# Designing an antibody Fv against a DUF192 protein

The target was the DUF192 domain-containing protein from Olsenella profusa.

Target sequence: MSATVVRHVRTPTWSGDVRVLDTFSQRLRGLLGTNASTLPVLICRCSSIHTVGMGYPIDVAFVDGRGVVCGVHRGLMPGKVVSCHGARCVLERPSHSGIWVRESERLEF

Starting Fv, with heavy and light chains each numbered sequentially: VH: EVQLVQSGAEVKKPGESLKISCKGSGYTFTDYYIGWVRQMPGKGLEWMGIINLGYSVTRYSPSFQGQVTISADKSISTAYLQWSSLKASDTAMYYCARESGNRPLFDFWGQGTLVTVSS VL: DIQMTQSPSSLSASVGDRVTITCRASQSIYIVLNWYQQKPGKAPKLLIYAASTLQSGVPSRFSGSGSGTDFTLTISSLQPEDFATYYCQQRYSDPLTFGQGTKVEVK

Backbone model:
């Protein structure tokens, strides 16, 4: 199995390291089964996510094919489903009061 | 309670090897980075690099690449900083600090390890 | 690399004074800037992150402002325990860099 890939992501308002989830099982699992201190994730080839079975709320950003944030959900509680038509990947983190990416921002790697 | 406890002060001669440690407790070690920061006598803070074996991350500042080795043993929640051959210019205080990838800031610091390298 | 330049390098102040320290980045880091306090013989301590957000347990006399390249740390009424060296630090881009420090000394 390939090693975990971590990328440093930047936007005008936010930067951070993210785990890139690219395999089928990684993409299906997302943040499920982790605690609130875990590293953010970028879920490849994804336009819909759910929080069923999560132990904490998450902050979500949908990103289109140009690398632009096209949908944001902060404090998404467990047991929800959200999607964004046109999204090509999804950025997720355990929720906290610190700054998060904003709609229309472009992700840089 | 989150704690980072570093190994004790070292007095060494040029050319000797050294490995200093930073043990984390009170949190899930593999969920956070451990960063190493050098402070030369009377000088400011210099970032040396970070490690997290849970995420397979080891990164060095360009200024320290090839000069030191950063490693860890996740089974005992300990990070290491090591030199194969110390120089007098390595005399400094060395801090470890915890950085969350979800909050890229150093929220807890070790007490520091003073390394003195002299003939 | 993003260089962080603090001003002044040192200053003398009295208890009760308003103290202002500035930090300039060599290129935009937006708001991805932290401030640390270091007392002699002690490890640094986080004060402010994301340019203006106060860390839990830090007195409200500390505040931060700025975005882009110009940032300010302000101590509204200096207390005896505030004599220390202050560092700004960017985490927007690798390598992570600190300012050179600003020492706040007793007048």
């Amino acid at each position: 199995m390939s090693a975990t890939v971590v990328r440093h992501v930047r936007t005008p308002t936010w930067s951070g390291d993210v785990r890139v989830l690219d395999t089928f099982s990684q993409r299906l699992r997302g943040l499920l089964g982790t605690n609130a201190s875990t590293l953010p994730v970028l879920i490849c080839r994804c336009s819909s996510i759910h929080t069923v079975g999560m132990g904490y709320p998450i902050d979500v950003a949908f990103v289109d094919g140009r690398g632009v944030v096209c949908g944001v959900h902060r404090g998404l509680m467990p047991g929800k489903v959200v999607s964004c038509h046109g999204a090509r990947c999804v950025l997720e983190r355990p929720s906290h009061s610190g700054i998060w990416v904003r709609e229309s921002e472009r992700l840089e790697f | 309670e989150v704690q980072l406890v570093q190994s004790g002060a070292e007095v060494k001669k040029p050319g000797e090897s050294l490995k200093i440690s930073c043990k984390g407790s009170g949190y899930t070690f593999t969920d956070y980075y451990i960063g190493w920061v050098r402070q030369m006598p009377g000088k400011g803070l210099e970032w040396m690099g970070i490690i997290n074996l849970g995420y397979s991350v080891t990164r060095y500042s360009p200024s320290f690449q090839g000069q030191v080795t950063i490693s860890a043993d996740k089974s005992i929640s300990t990070a290491y900083l090591q030199w194969s051959s110390l120089k007098a210019s390595d005399t400094a205080m060395y801090y470890c600090a915890r950085e969350s990838g979800n909050r890229p800031l150093f929220d807890f610091w070790g007490q520091g390890t003073l390394v003195t390298v002299s003939s | 690399d993003i260089q962080m330049t603090q001003s002044p390098s040192s200053l003398s102040a009295s208890v009760g004074d308003r103290v202002t320290i500035t930090c300039r980045a060599s290129q935009s880091i937006y708001i991805v800037l932290n401030w640390y306090q270091q007392k002699p013989g002690k490890a640094p301590k986080l004060l402010i992150y994301a340019a203006s957000t106060l860390q839990s347990g830090v007195p409200s006399r500390f505040s931060g402002s700025g975005s882009g390249t110009d940032f300010t740390l302000t101590i509204s009424s200096l207390q005896p325990e505030d004599f220390a060296t202050y560092y700004c630090q960017q985490r927007y881009s690798d390598p992570l860099t600190f300012g050179q420090g600003t020492k706040v000394e007793v007048k």

Every structure and binding effect described here was predicted by computation, not measured.

## The heavy-chain tyrosines and their neighbors

The first trial assessed heavy Tyr33Leu/Val57Ile with light Tyr30Phe; the binder was predicted to greatly underperform the starting design, the initial template. Heavy Tyr33 had hydrogen-bonded to target Asp17, heavy Val57 had rested on target Val6, and light Tyr30 on target Pro12. Leucine cannot make that hydrogen bond, but without a reliable model of the new complex, the cause remained uncertain.

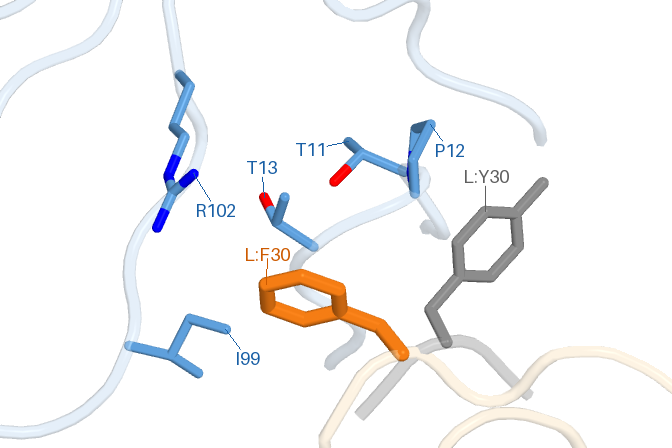
Light Tyr30Phe is shown near target Pro12 and Thr13, with the old side chain gray, the new one orange and target residues blue. The close-ups each come from a single predicted structure, whose polar contacts are dashed; the text follows the consensus of the predictions, so the two can differ.

Heavy Asp31Thr/Tyr55Phe made predicted binding inferior to the template's. Heavy Asp31 had hydrogen-bonded to target Asn35, and heavy Tyr55 to target Thr38 and the Leu39 backbone. Losing the tyrosine hydroxyl may have mattered, although the variant could not be placed with confidence.

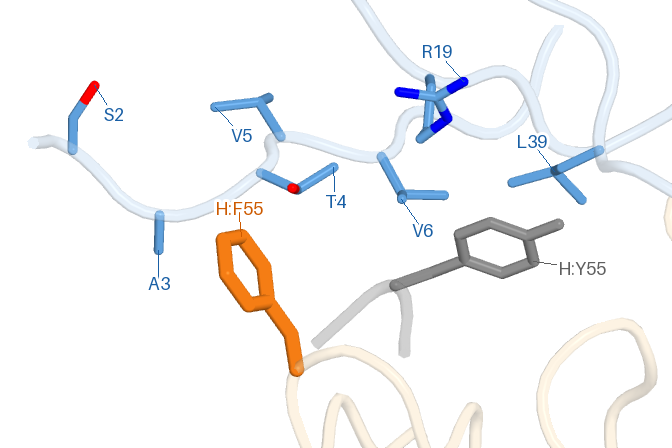
Heavy Tyr55Phe is shown beside target Val6, Arg19 and Leu39.

## The light-chain loops and the heavy-chain face

With light Val32Glu/Tyr92Asn in place, the binder was predicted to outperform the template, and replaced it. Light Val32 had only grazed the target, whereas the longer, polar glutamate reached target Ile99 and hydrogen-bonded to its backbone. Light Asn92 gave up the tyrosine's packing and moved its backbone hydrogen bond from target His8 to Ser15. Heavy-chain contacts changed too, suggesting a broader adjustment.

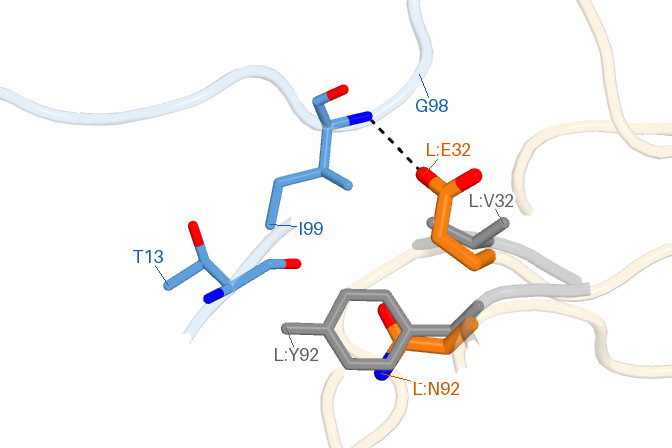
Light Val32Glu/Tyr92Asn is shown with target Thr13, Gly98 and Ile99.

When the binder took on heavy Tyr32Lys/Tyr33Val/Tyr55Arg, its modelled engagement was severely impaired. These tyrosines had supplied hydrogen bonds to target Ser37 and Asp17 and packing against Val6, Arg19 and Leu39. No dependable structure emerged, but removing the rings and putting a positive charge near target Arg19 were plausible costs.

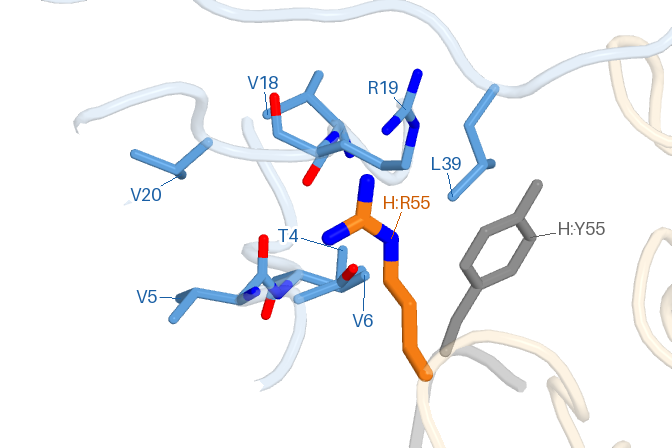
Heavy Tyr55Arg is shown near target Val6, Arg19 and Leu39.

Heavy Ser100Glu with light Asn92Tyr/Asp94Lys was a predicted improvement and became the template. The restored light Tyr92 lay against target Thr13 and hydrogen-bonded to the Pro12 and Thr13 backbone. Heavy Glu100 touched target Ser37 as serine had, and light position 94 still had no lasting contact. The tyrosine offered the most visible explanation, but its effect could not be separated from the charge changes.

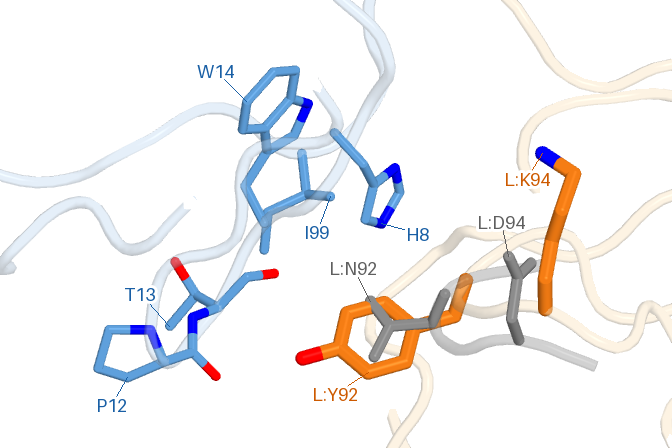
Light Asn92Tyr/Asp94Lys is shown with target His8, Pro12 and Thr13.

## Around target Val6 and Ile99

Heavy Val57Leu with light Ile31Gln/Lys94Tyr was expected to weaken the complex. Light Tyr94 gained packing against target His8 and Asp17 and a hydrogen bond to the latter. However, heavy Leu57 only brushed target Val6, where valine had packed. Light Gln31 met target Ile99 instead of Ser97 and Gly98, while light Tyr30 and Glu32 lost their hold on that isoleucine.

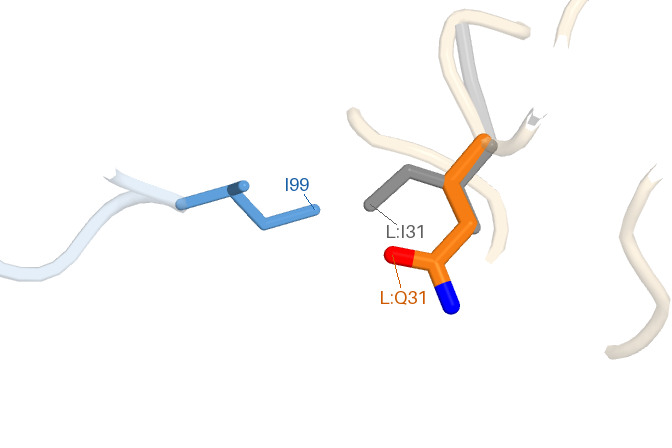
Light Ile31Gln is shown beside target Ile99.

The next trial assessed heavy Val57Leu/Leu105Ala with light Ile31Gln; the binder was predicted to underperform the template. Heavy position 105 had no stable target contact before or after. Heavy Leu57 again sat loosely by target Val6, and light Gln31 scarcely reached target Ile99. These two substitutions were shared with the previous trial, so suspicion fell on one or both.

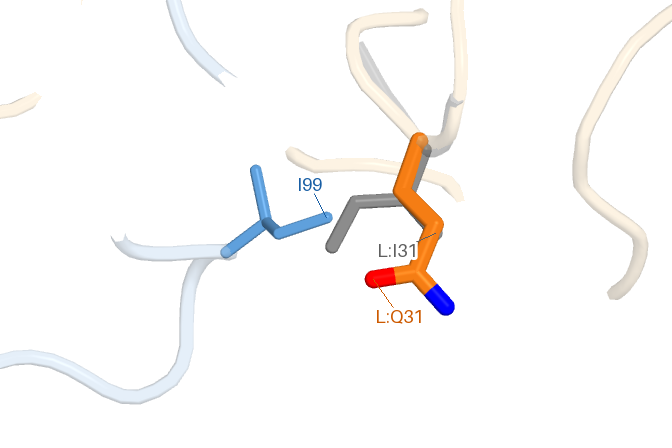
Light Ile31Gln is shown in this variant with target Ile99.

## Around target Leu39 and Thr13

Heavy Tyr32Phe/Tyr55Pro with light Tyr92Phe made predicted binding far inferior to the template's. Heavy Tyr32 had hydrogen-bonded to target Ser37, and light Tyr92 to the target backbone; phenylalanine has no hydroxyl to offer. Proline removed the ring covering target Val6, Arg19 and Leu39 and may have distorted its loop. The modelled complex was too uncertain to distinguish these explanations.

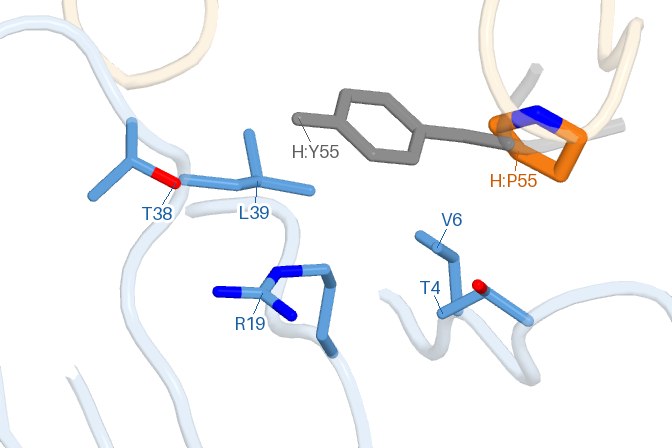
Heavy Tyr55Pro is shown with target Val6, Arg19 and Leu39.

With heavy Gly54Ser/Gly101Tyr and light Arg91Asn in place, the binder was predicted to fall far below the template. All three original residues had made only glancing contact, and the variant had no trustworthy placement, so contacts did not explain the loss. Glycine permits tight turns and close approaches, which the larger side chains may have prevented.

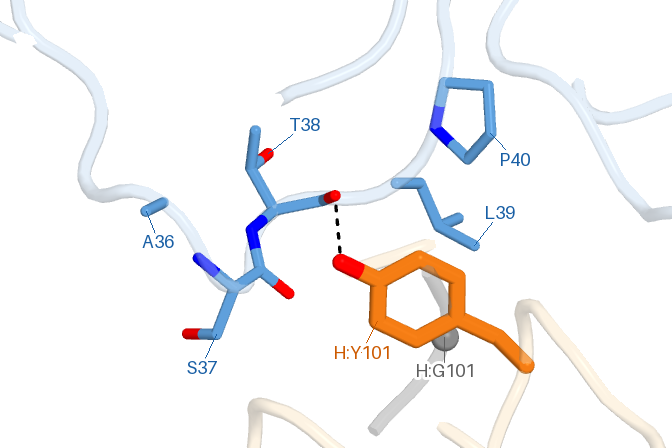
Heavy Gly101Tyr is shown near target Ser37, Leu39 and Pro40.

When the binder took on heavy Leu105Ala with light Tyr30Ala/Lys94Tyr, its computed engagement was greatly enhanced, and it became the template. Unlike lysine, light Tyr94 packed against target His8 and Asp17 and hydrogen-bonded to the aspartate. Light Ala30 kept contact with target Thr13 but released Ile99, while heavy Ala105 made no steady contact. Heavy Asp31 and Tyr55 regained hydrogen bonds to target Asn35 and the Leu39 backbone, respectively.

Light Tyr94 and heavy Ala105 had each appeared in a losing trial, alongside heavy Leu57 and light Gln31. Those companions may have masked a benefit, or the small light Ala30 may have let the interface settle differently.

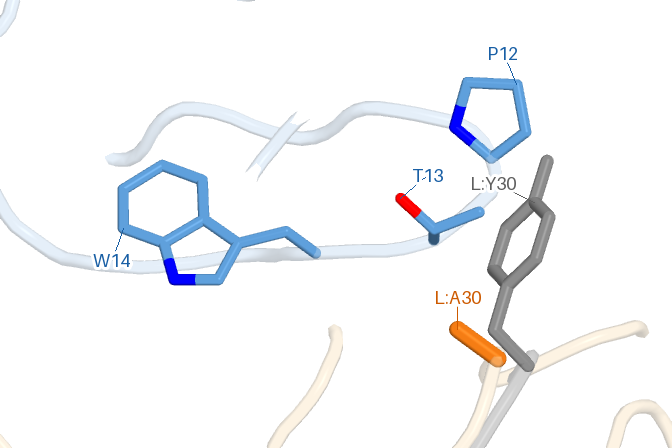
Light Tyr30Ala is shown beside target Pro12, Thr13 and Trp14.

## The third loops of both chains

Heavy Tyr32Met with light Tyr92Arg/Tyr94Thr was a predicted setback. Light Arg92 kept a hydrogen bond to the target Thr11 backbone but brought positive charge close to target Arg10. The short light Thr94 lost the contacts with target His8 and Asp17. Heavy position 32 remained marginal, so repulsion and lost packing on the light chain seemed the likelier causes.

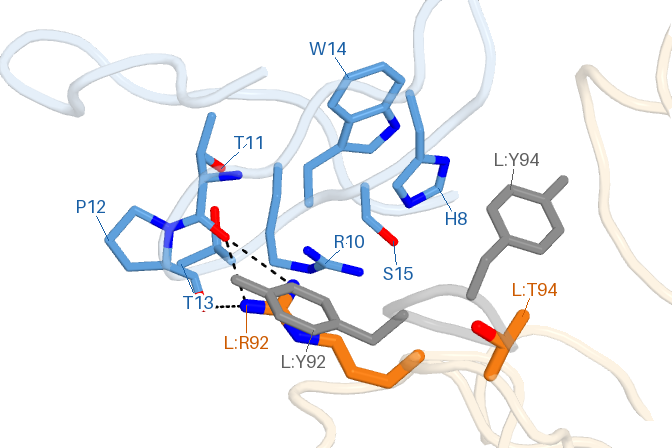
Light Tyr92Arg/Tyr94Thr is shown with target His8, Arg10 and Thr11.

Heavy Arg59Tyr/Asn102Tyr with light Tyr92Glu was expected to weaken the complex sharply. Heavy Arg59 had formed a salt bridge with target Asp17, which neutral tyrosine cannot reproduce. Heavy Asn102 had fitted against target Arg93 and Pro94, where a ring may have been too bulky, and light Tyr92 had covered target Arg10 and Ser15. No credible structure was available to apportion the loss.

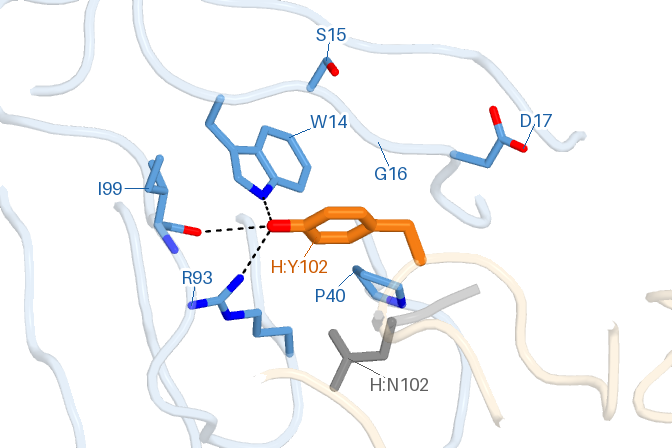
Heavy Asn102Tyr is shown near target Asp17, Pro40 and Arg93.

Another trial assessed heavy Asp31Asn/Asn102Thr; the binder was predicted to underperform the template. Heavy Asn31 lost the hydrogen bond to target Asn35. Heavy Thr102 merely skimmed the surface, losing asparagine's packing and its hydrogen bonds to target His96 and the Pro94 backbone. Staying polar was apparently not enough when charge or reach changed.

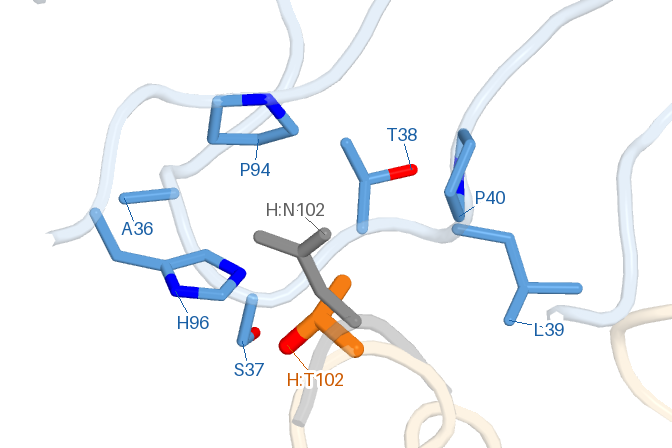
Heavy Asn102Thr is shown with target Pro40, Pro94 and His96.

## Along the target from Arg10 to Asp17

Light Ala30Asn/Ile31Val/Tyr92Phe made predicted binding far inferior to the template's. Light Asn30 still touched target Thr13, but the shorter light Val31 nearly lost target Ile99. Light Phe92 preserved the ring's packing while losing the hydrogen bond to the target Thr11 backbone. These modest changes only partly explained so large a drop.

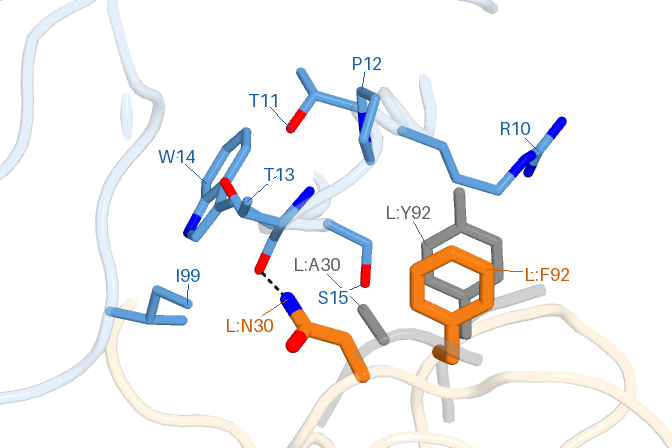
Light Ala30Asn/Tyr92Phe is shown with target Arg10, Thr11 and Thr13.

With heavy Tyr33Arg/Val57Phe and light Tyr92Trp in place, the binder was predicted to trail the template by a wide margin. Heavy Arg33 formed a salt bridge with target Asp17, but heavy Arg59 lost its own, suggesting competition for one carboxylate. Heavy Phe57 still met target Val6. Light Trp92 spread over more of the target but lost the hydrogen bond to its Thr11 backbone. The broader contact apparently did not repay the disrupted polar pairings.

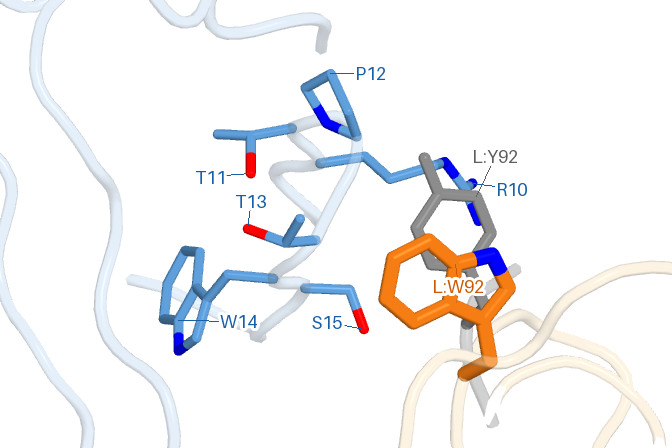
Light Tyr92Trp is shown beside target Arg10, Trp14 and Ser15.

## The whole interface

The best design carried heavy Ser100Glu/Leu105Ala and light Tyr30Ala/Val32Glu/Asp94Tyr. It was predicted to bind far better than the starting Fv, with a confidently modelled interface.

Final sequence: VH: EVQLVQSGAEVKKPGESLKISCKGSGYTFTDYYIGWVRQMPGKGLEWMGIINLGYSVTRYSPSFQGQVTISADKSISTAYLQWSSLKASDTAMYYCAREEGNRPAFDFWGQGTLVTVSS VL: DIQMTQSPSSLSASVGDRVTITCRASQSIAIELNWYQQKPGKAPKLLIYAASTLQSGVPSRFSGSGSGTDFTLTISSLQPEDFATYYCQQRYSYPLTFGQGTKVEVK

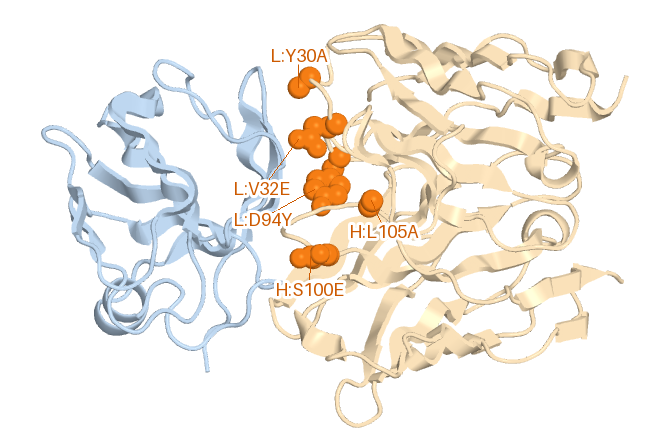
The final complex is shown with the target pale blue, the binder pale orange and side chains that differ from the start as orange spheres.

The predictions favored surrounding target Asp17 with one positive charge, heavy Arg59, and hydrogen-bonding rings, heavy Tyr33 and light Tyr94. They also favored tyrosine at heavy 55 and light 92, where it combined packing with hydrogen bonds to the target backbone. Heavy Asp31, heavy Asn102 and light Glu32 supplied polar partners for target Asn35 and the Pro94 and Ser15 backbone, respectively. Compact hydrophobic side chains suited the remaining sites: heavy Val57 against target Val6, light Ile31 against target Ile99, and light Ala30 against target Thr13.

The predictions disfavored designs that replaced heavy Tyr33 or Tyr55, added positive charge near target Arg10 or Arg19, crowded a second arginine onto target Asp17, or enlarged heavy Gly54 and Gly101. Because every trial combined substitutions, each of these single-position preferences remained an inference.